The target is a bacterial MerR family transcriptional regulator.

Target sequence: MIYIGELARRVGATPKAVRYYERLGLLRSRRTPSGYREFDDRSVEIVRAIRRMQFVGIPINEVREILALLEEEARPCEQVRRLLRDRRADVAQRIRELKAFDRVLADLESTAPGGSGGCAILARVDPKAKGSNSAGTAAQHSLQHGARIGIPERKPLGQRLPRFADKQRQSK

Starting binder: PLSEEEREEAFVDFMEDRQPEAFRVARELGYSPEEVHDLAHEYFDRNGAGFEDEDFQAFLAYLRRR

Folding the sequences together gives this model.
Amino acid sequence: MIYIGELARRVGATPKAVRYYERLGLLRSRRTPSGYREFDDRSVEIVRAIRRMQFVGIPINEVREILALLEEEARPCEQVRRLLRDRRADVAQRIRELKAFDRVLADLESTAPGGSGGCAILARVDPKAKGSNSAGTAAQHSLQHGARIGIPERKPLGQRLPRFADKQRQSK
Amino acid sequence: PLSEEEREEAFVDFMEDRQPEAFRVARELGYSPEEVHDLAHEYFDRNGAGFEDEDFQAFLAYLRRR
């Protein structure tokens, strides 16, 4: 048995996140006489699994369904397969969108002059600019949608700005 | 107003969020985790403090003065 602080440290989460998973029924804690949460080694593995599924973009409600199905039966195959198939289709669509955006960036990089002064690349992505209108609009839409679509914003997400800001707020 | 159960849960959450620092100070002073948890419960019940970072630092200062 370990306290919530140690569990959170081992899995790279916060106590708030661990309590959230408990409220969703994904974990069970034991309470000490003083009322504090303790967790077993199974809980460590469950949180690791939750984090891996969330990292690849599986929504928390689907994570809950997957874990509940695994809890009920040793081999809950068909319902889990359907959930995974649907999630993979969503991931495949996001991969196609990212590949399209990568092509836009590659075109901008290969045709942009290596000049000083104002950046001609920014002029090309401007909605008023010709030559990049449709491609620039799609790229601009994807960037603006990144705040509403969690995967591109968070992954890999070398830019985890919301996560960075959330960490500062959580430490208060 | 919060019920007694809701207040107790908020207190536990507040202390759990700060558990690494509380346990580090406890080790320096020779308290067990259970002792620090019991002392925190007594301190916050007696003082009626809110659950803010300054209240936690006041509790740590109290531990150091014991």

All structures and outcomes described here are computed predictions, and none has been measured in an experiment.

Round 1 mutates the binder's Phe23 to Met, Glu34 to Asn and Ala40 to Lys. Phe23 rests against target Tyr3, while Glu34 and Ala40 only graze target Tyr3 and Tyr36, respectively. How does this compare with the parent sequence, the best design so far?

Prediction: The modelled interface deteriorates sharply. The binder no longer settles into a reliable pose, so there are no contacts to show which mutation is responsible.

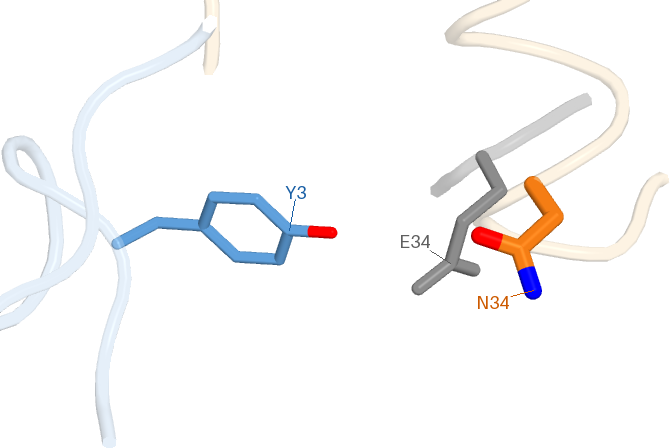
Glu34 to Asn near target Tyr3, with the old side chain in gray, the new one in orange and target residues in blue. In every panel, a dashed line is a polar contact in that particular model; the discussion ignores those that don't recur across predictions.

In round 2, Glu8, which brushes target Ser34, becomes Arg. His37, on the binder's second helix against target Tyr3 and Tyr36, becomes Phe. What happens?

Prediction: The pair is predicted to be helpful, and both mutations enter the parent sequence. The pose shifts, Phe37 touches target Ser34 as well as both tyrosines, and binder Glu16 now meets target Tyr36. Arg8 makes no lasting contact. A less polar ring may suit the tyrosines better, although neither mutation is tested alone.

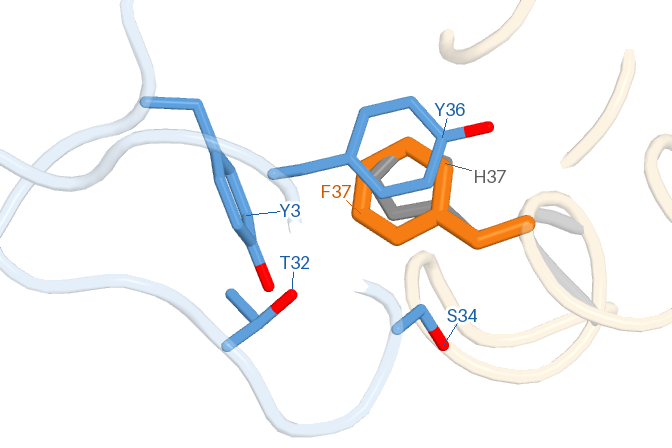
His37 to Phe among target Tyr3, Thr32, Ser34 and Tyr36.

Round 3 changes Glu9 to Asp and Glu16 to Gln on the first helix. Glu9 forms salt bridges with target Arg31 and Arg37. Glu16 pairs with target Arg19 and Arg37, hydrogen-bonds to the latter's backbone, and lies against target Ile4 and Tyr36. How much do such conservative swaps matter?

Prediction: Predicted binding is far weaker, with no dependable pose. Asp shortens one acid and Gln neutralizes the other, and either could loosen the hold on the arginines.

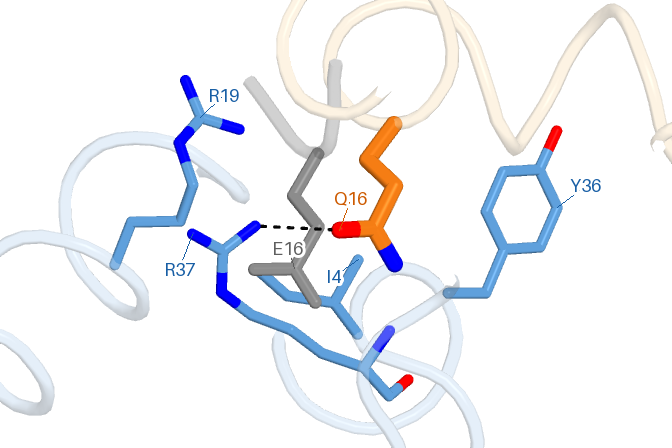
Glu16 to Gln beside target Ile4, Arg19, Tyr36 and Arg37.

Round 4 brings Gln19 to Met and Phe51 to Gln. Gln19 lies against target Tyr3 and Gly5 and hydrogen-bonds to the Gly5 backbone. Phe51, in a loop, touches target Phe164. Where does this leave the interface?

Prediction: The modelled interface deteriorates badly. Met19 keeps only the Tyr3 contact, and Gln51 finds no steady partner. Met has no amide to offer the target backbone, a plausible cause, but the lost aromatic contact may also count.

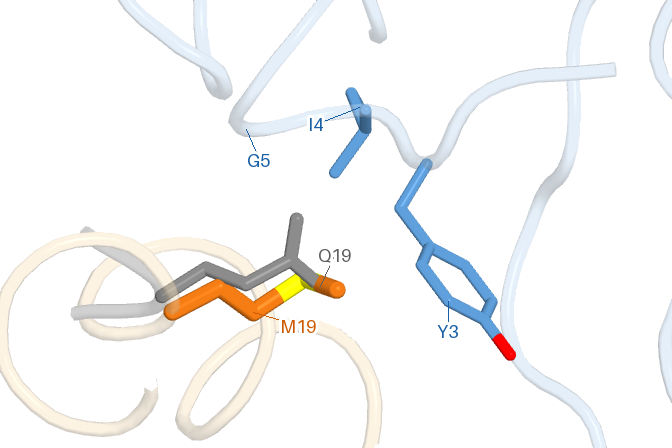
Gln19 to Met near target Tyr3, Ile4 and Gly5.

What do larger side chains do in round 5? Val12, against target Gly35 and Tyr36, becomes His, and Phe37, against target Tyr3, Ser34 and Tyr36, becomes Trp.

Prediction: These mutations are predicted to be very harmful. His12 gains a hydrogen bond to the target Ser34 backbone, and binder Glu34 gains one to target Tyr3. However, Trp37 lacks the Ser34 contact, and binder Glu16 stops packing against target Arg37. The extra bulk may disturb a close fit.

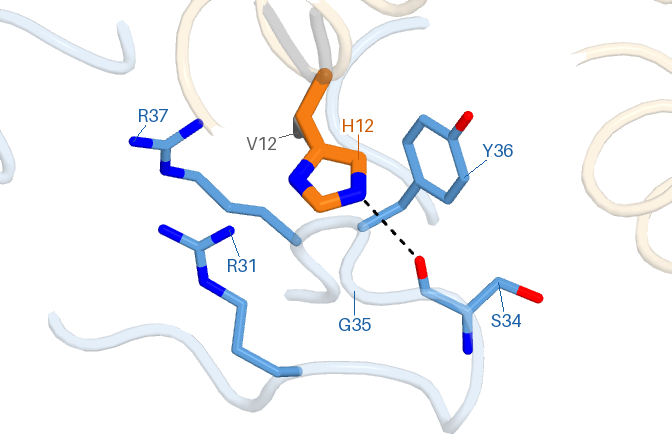
Val12 to His near target Ser34, Gly35 and Tyr36.

Round 6 makes Arg7 to Gln, Arg8 to Met and Ala10 to Leu. None of these first-helix residues holds a steady contact with the target. Does changing them make a difference?

Prediction: Predicted binding is weaker. The pose moves, and Leu10, Phe11 and His41 of the binder meet Leu161 or Phe164 near the target's C-terminus. Binder Phe23 gains target Tyr36, but Val12 loses it, and Phe37 loses target Tyr3. The new contacts seem not to repay those given up.

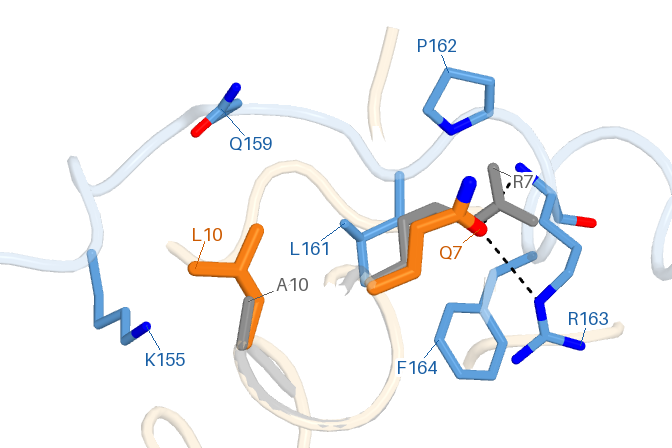
Arg7 to Gln and Ala10 to Leu near target Leu161, Arg163 and Phe164.

Round 7 tries Glu9 to Asp with Glu16 to Asp. Between them, these glutamates bridge to target Arg19, Arg31 and Arg37. Is keeping both charges enough?

Prediction: The modelled interface deteriorates severely, and the binder's placement becomes uncertain. Each Asp is one carbon shorter, so reach probably matters at one or both positions.

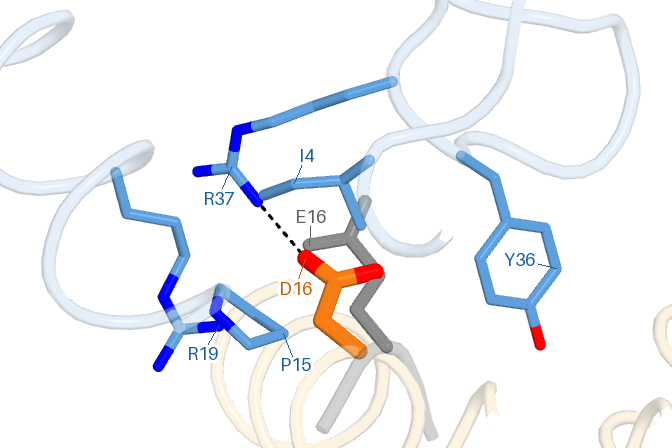
Glu16 to Asp beside target Ile4, Arg19, Tyr36 and Arg37.

Two prolines change in round 8: Pro1 to Ser at the binder's tip and Pro20 to Val within its first helix. Neither has a steady target contact. What follows?

Prediction: Predicted binding is stronger, and the parent sequence takes both mutations. Val20 settles against target Gly5, while Ser1 stays free. The added contact may help, as may restoring the backbone NH that proline lacks within a helix, though the two mutations' effects are not separated.

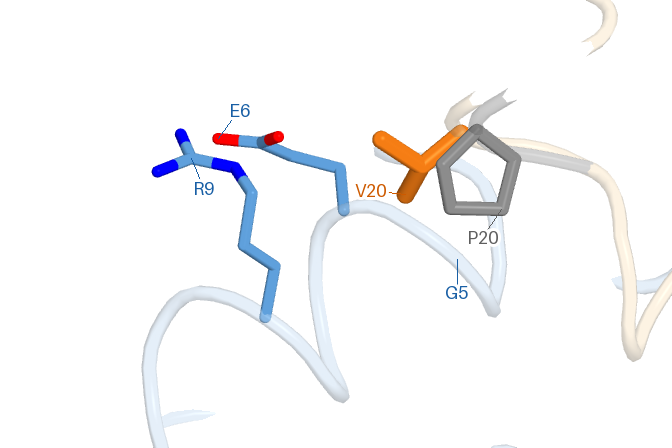
Pro20 to Val near target Gly5, Glu6 and Arg9.

Round 9 pairs Arg8 to Gly with Glu9 to Arg. Arg8 has no lasting partner, and Glu9 now bridges only to target Arg31. How does the binder respond?

Prediction: The pair is predicted to be highly harmful. Neither new residue holds the target, although binder Phe37 picks up a contact with target Ser34. The likely costs are a positive charge facing Arg31 and a glycine that loosens the helix.

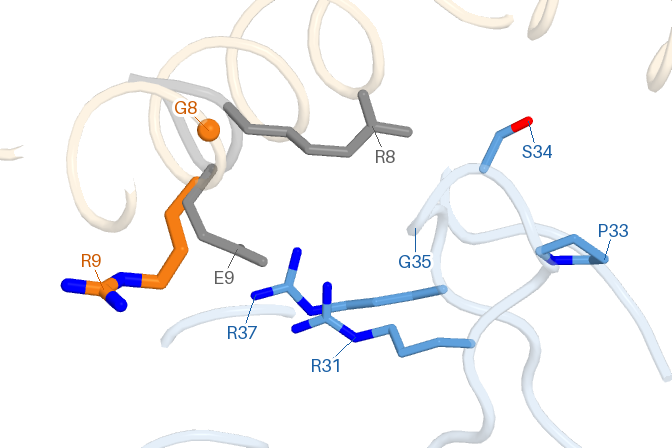
Glu9 to Arg and Arg8 to Gly near target Arg31, Ser34 and Arg37.

Round 10 combines Glu4 to Arg, Phe23 to Leu and Asp38 to Glu. Glu4 makes no steady contact, Phe23 leans on target Tyr3, and Asp38 hydrogen-bonds to target Ser34. What is the net effect?

Prediction: The modelled interface improves, and all three join the parent sequence. Leu23 still meets Tyr3, Glu38 only skims Ser34, and Arg4 stays clear. Binder Glu34 now touches target Pro33 and hydrogen-bonds to the Ser34 backbone, while binder Asp17 loses a salt bridge to target Lys16. The second helix may sit better against that target loop, but no single mutation can be credited.

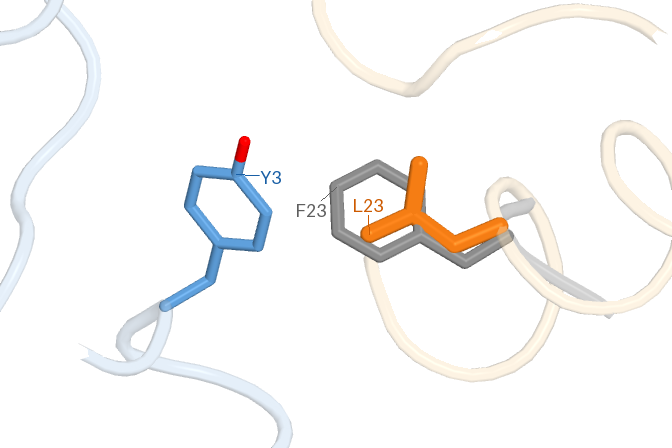
Phe23 to Leu beside target Tyr3.

Round 11 takes Leu23, against target Tyr3, back to Phe, and changes Ala49, a loop residue with no steady contact, to Leu. How do they fare together?

Prediction: Predicted binding is much weaker, and no trustworthy pose emerges. Earlier designs dock with Phe23, so the ring alone is an unconvincing explanation, and Leu49 may contribute.

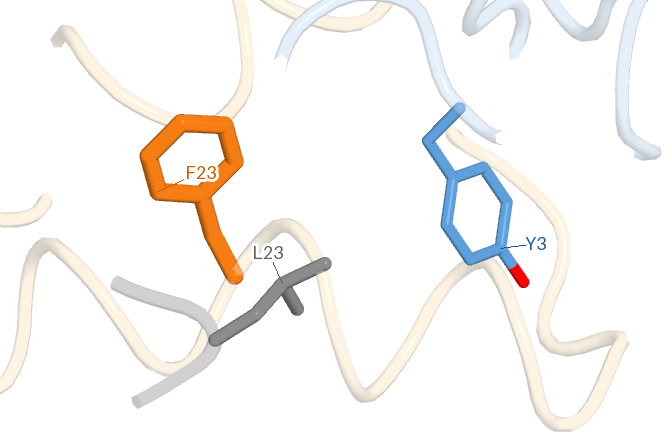
Leu23 to Phe next to target Tyr3.

In round 12, Leu23 to Phe at the target Tyr3 contact comes with Arg18 to Asn, at a position without a steady partner. What does this pairing do?

Prediction: The modelled interface deteriorates. Phe23 touches Tyr3 and Asn18 stays free, but binder Glu34 loses target Pro33 and the Ser34 backbone, and binder Phe37 loses Tyr3. Those Glu34 contacts arrived alongside Leu23, which suggests that the smaller side chain lets the second helix settle. Asn18 could still play a part.

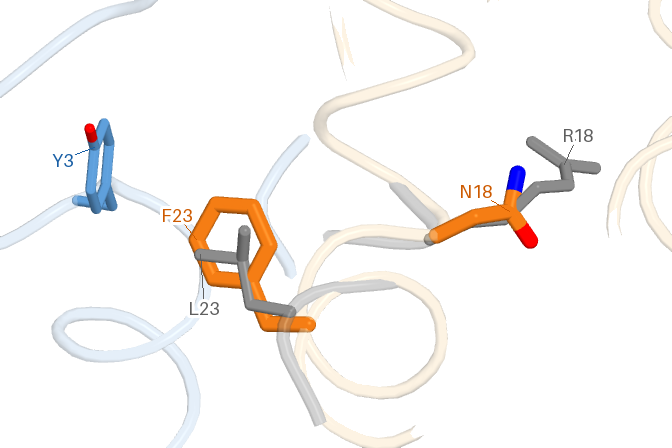
Leu23 to Phe and Arg18 to Asn, shown with target Tyr3.

Round 13 swaps Arg27 to Lys in the first helix and Glu52 to Asp in a loop. Neither residue steadily touches the target. Will it matter?

Prediction: The swaps are predicted to be harmless but bring no clear gain, so the parent sequence stands. Both keep their charge and remain out of contact, which probably explains the tolerance.

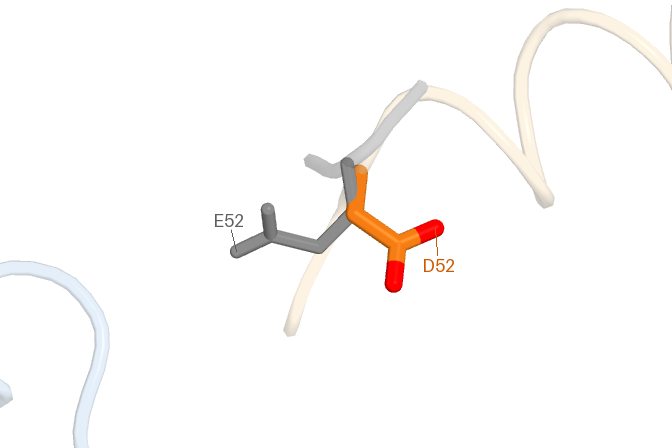
Glu52 to Asp, with no target residue close enough to be drawn.

Round 14 changes Val12 to Ile and Asp13 to Asn. Val12 sits against target Gly35 and Tyr36, and Asp13 forms salt bridges with target Arg19 and Arg37. What becomes of the interface?

Prediction: Predicted binding is about the same, and the parent sequence is retained. Ile12, branched like Val, keeps both contacts. Asn13 lies against Arg19 and hydrogen-bonds to Arg37, which also gains a salt bridge from binder Glu9. These contacts may make up for the missing charge.

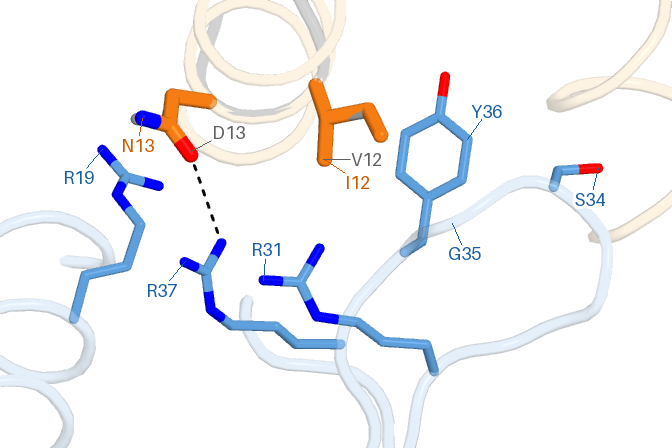
Val12 to Ile and Asp13 to Asn near target Arg19, Gly35, Tyr36 and Arg37.

Round 15 tries Val12 to Ala and Met15 to Gln. Both original residues press on target Tyr36, and Val12 also covers target Gly35. How does the patch take these changes?

Prediction: Predicted binding is considerably weaker. Both new residues still touch Tyr36, and binder His41 meets target Ser34, but Ala12 no longer reaches Gly35. A smaller side chain and a more polar one probably give this patch poorer hydrophobic cover.

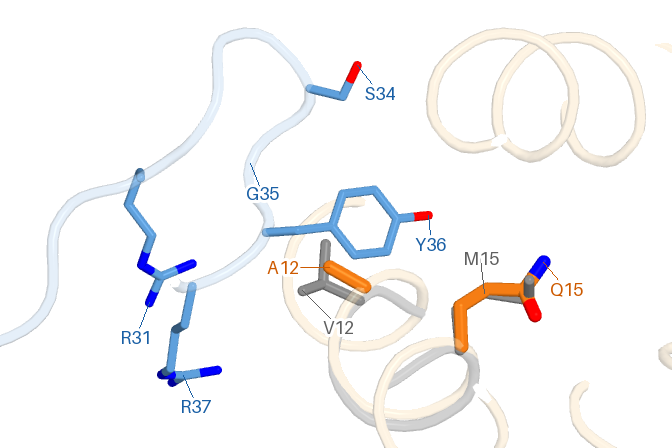
Val12 to Ala and Met15 to Gln near target Gly35 and Tyr36.

Three acids change in round 16: Glu9 to Trp, Asp17 to Thr and Glu38 to Arg. Glu9 pairs with target Arg31, Asp17 pairs with target Arg19, and Glu38 grazes target Ser34. What is the result?

Prediction: The set is predicted to be very harmful. Trp9 has no steady contact, Thr17 only brushes target Pro15 and Arg19, and Arg38 still grazes Ser34. Both salt bridges are gone, and a less negative binder probably suits this arginine-rich surface poorly.

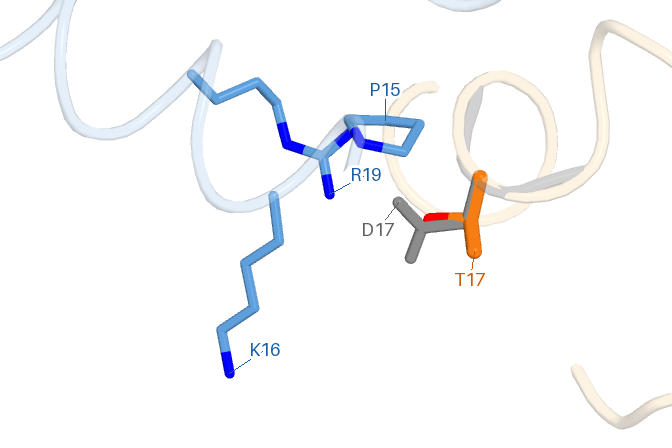
Asp17 to Thr near target Pro15, Lys16 and Arg19.

Round 17 makes Val12 to Leu, Asp17 to Glu and Val20 to Ala. Val12 contacts target Gly35 and Tyr36, Asp17 bridges to target Arg19, and Val20 touches target Gly5. Is similar chemistry sufficient?

Prediction: The modelled interface deteriorates greatly, leaving no credible pose. Leu branches further from the backbone than Val or Ile, Glu is longer than Asp, and Ala covers less than Val. Any of these could spoil the fit.

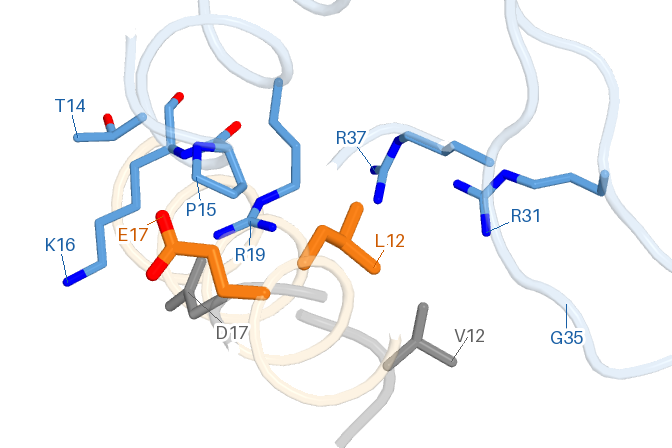
Asp17 to Glu and Val12 to Leu near target Lys16, Arg19, Gly35 and Arg37.

Round 18 joins Glu16 to Gln with Gln19 to Tyr. Glu16 bridges target Arg19 and Arg37, while Gln19 lies against target Tyr3 and hydrogen-bonds to the backbone of target Ile4 and Gly5. What should we expect?

Prediction: Predicted binding is far weaker, and the binder has no well-defined position. Losing the charge or replacing the amide with a bulky ring could each be the cause.

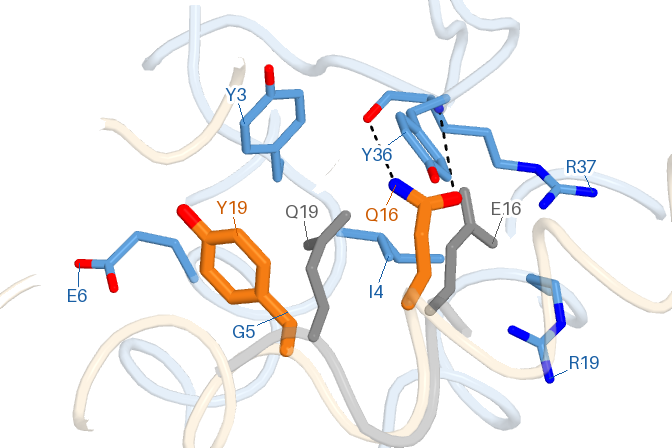
Glu16 to Gln and Gln19 to Tyr near target Tyr3, Ile4, Gly5, Arg19 and Arg37.

Round 19 makes Glu9 to Asn, Asp17 to Glu and Gln19 to Thr. The two acids pair with target Arg31 and Arg19, respectively, and Gln19 bonds to the target backbone at Ile4 and Gly5. Can other polar residues do these jobs?

Prediction: Together they are predicted to be severely harmful, with no reliable pose. Asn lacks the charge, Glu alters the reach and Thr may be too short for the backbone, but their shares of the loss are unknown.

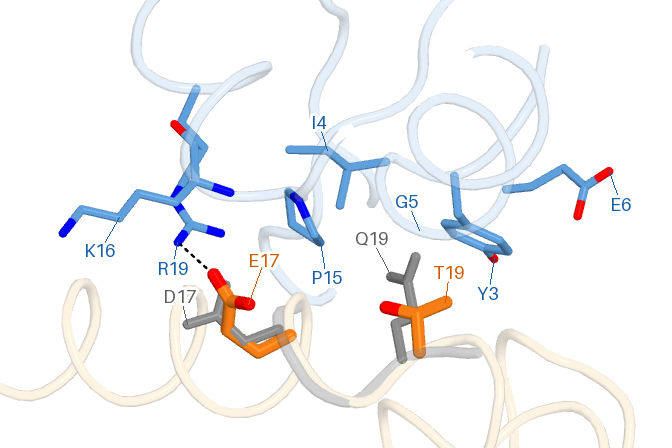
Gln19 to Thr and Asp17 to Glu near target Ile4, Gly5, Lys16 and Arg19.

The best design comes from round 10 and carries Pro1 to Ser, Glu4 to Arg, Glu8 to Arg, Pro20 to Val, Phe23 to Leu, His37 to Phe and Asp38 to Glu. Its predicted binding is far stronger than the starting binder's, and its interface is modelled with confidence.

Final binder: SLSREERREAFVDFMEDRQVEALRVARELGYSPEEVFELAHEYFDRNGAGFEDEDFQAFLAYLRRR

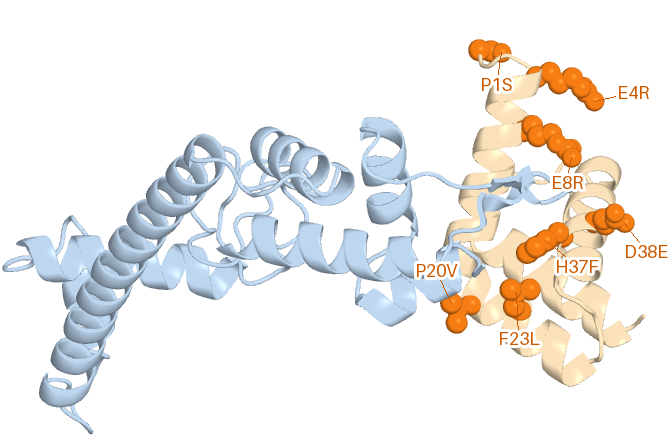
The whole final complex, with the target in pale blue, the binder in pale orange and side chains that differ from the start as orange spheres.

What does this target want from a binder? The predictions favor an acidic first helix facing target Arg19, Arg31 and Arg37, with Glu at binder positions 9 and 16 and Asp at 17. Position 13 accepts Asp or, alongside Ile12, Asn. They also favor Gln19, whose amide reaches the backbone of target Ile4 and Gly5.

Around target Gly35 and Tyr36, the preference is for Val or Ile at binder position 12 and Met at 15. Val20 covers target Gly5, Leu23 and the binder's Pro33 meet target Tyr3, and Phe37 spans both tyrosines. Binder Glu34 and His41 add hydrogen bonds to target Ser34.

Since mutations are always tested in groups, these preferences are inferences. The predictions argue against shortening, neutralizing or reversing the acids at 9 and 16, replacing Asp17 or Gln19, shrinking position 12, placing rings at 12 or 23, enlarging Phe37, and trading contacts with the target's tyrosines for ones near its C-terminus.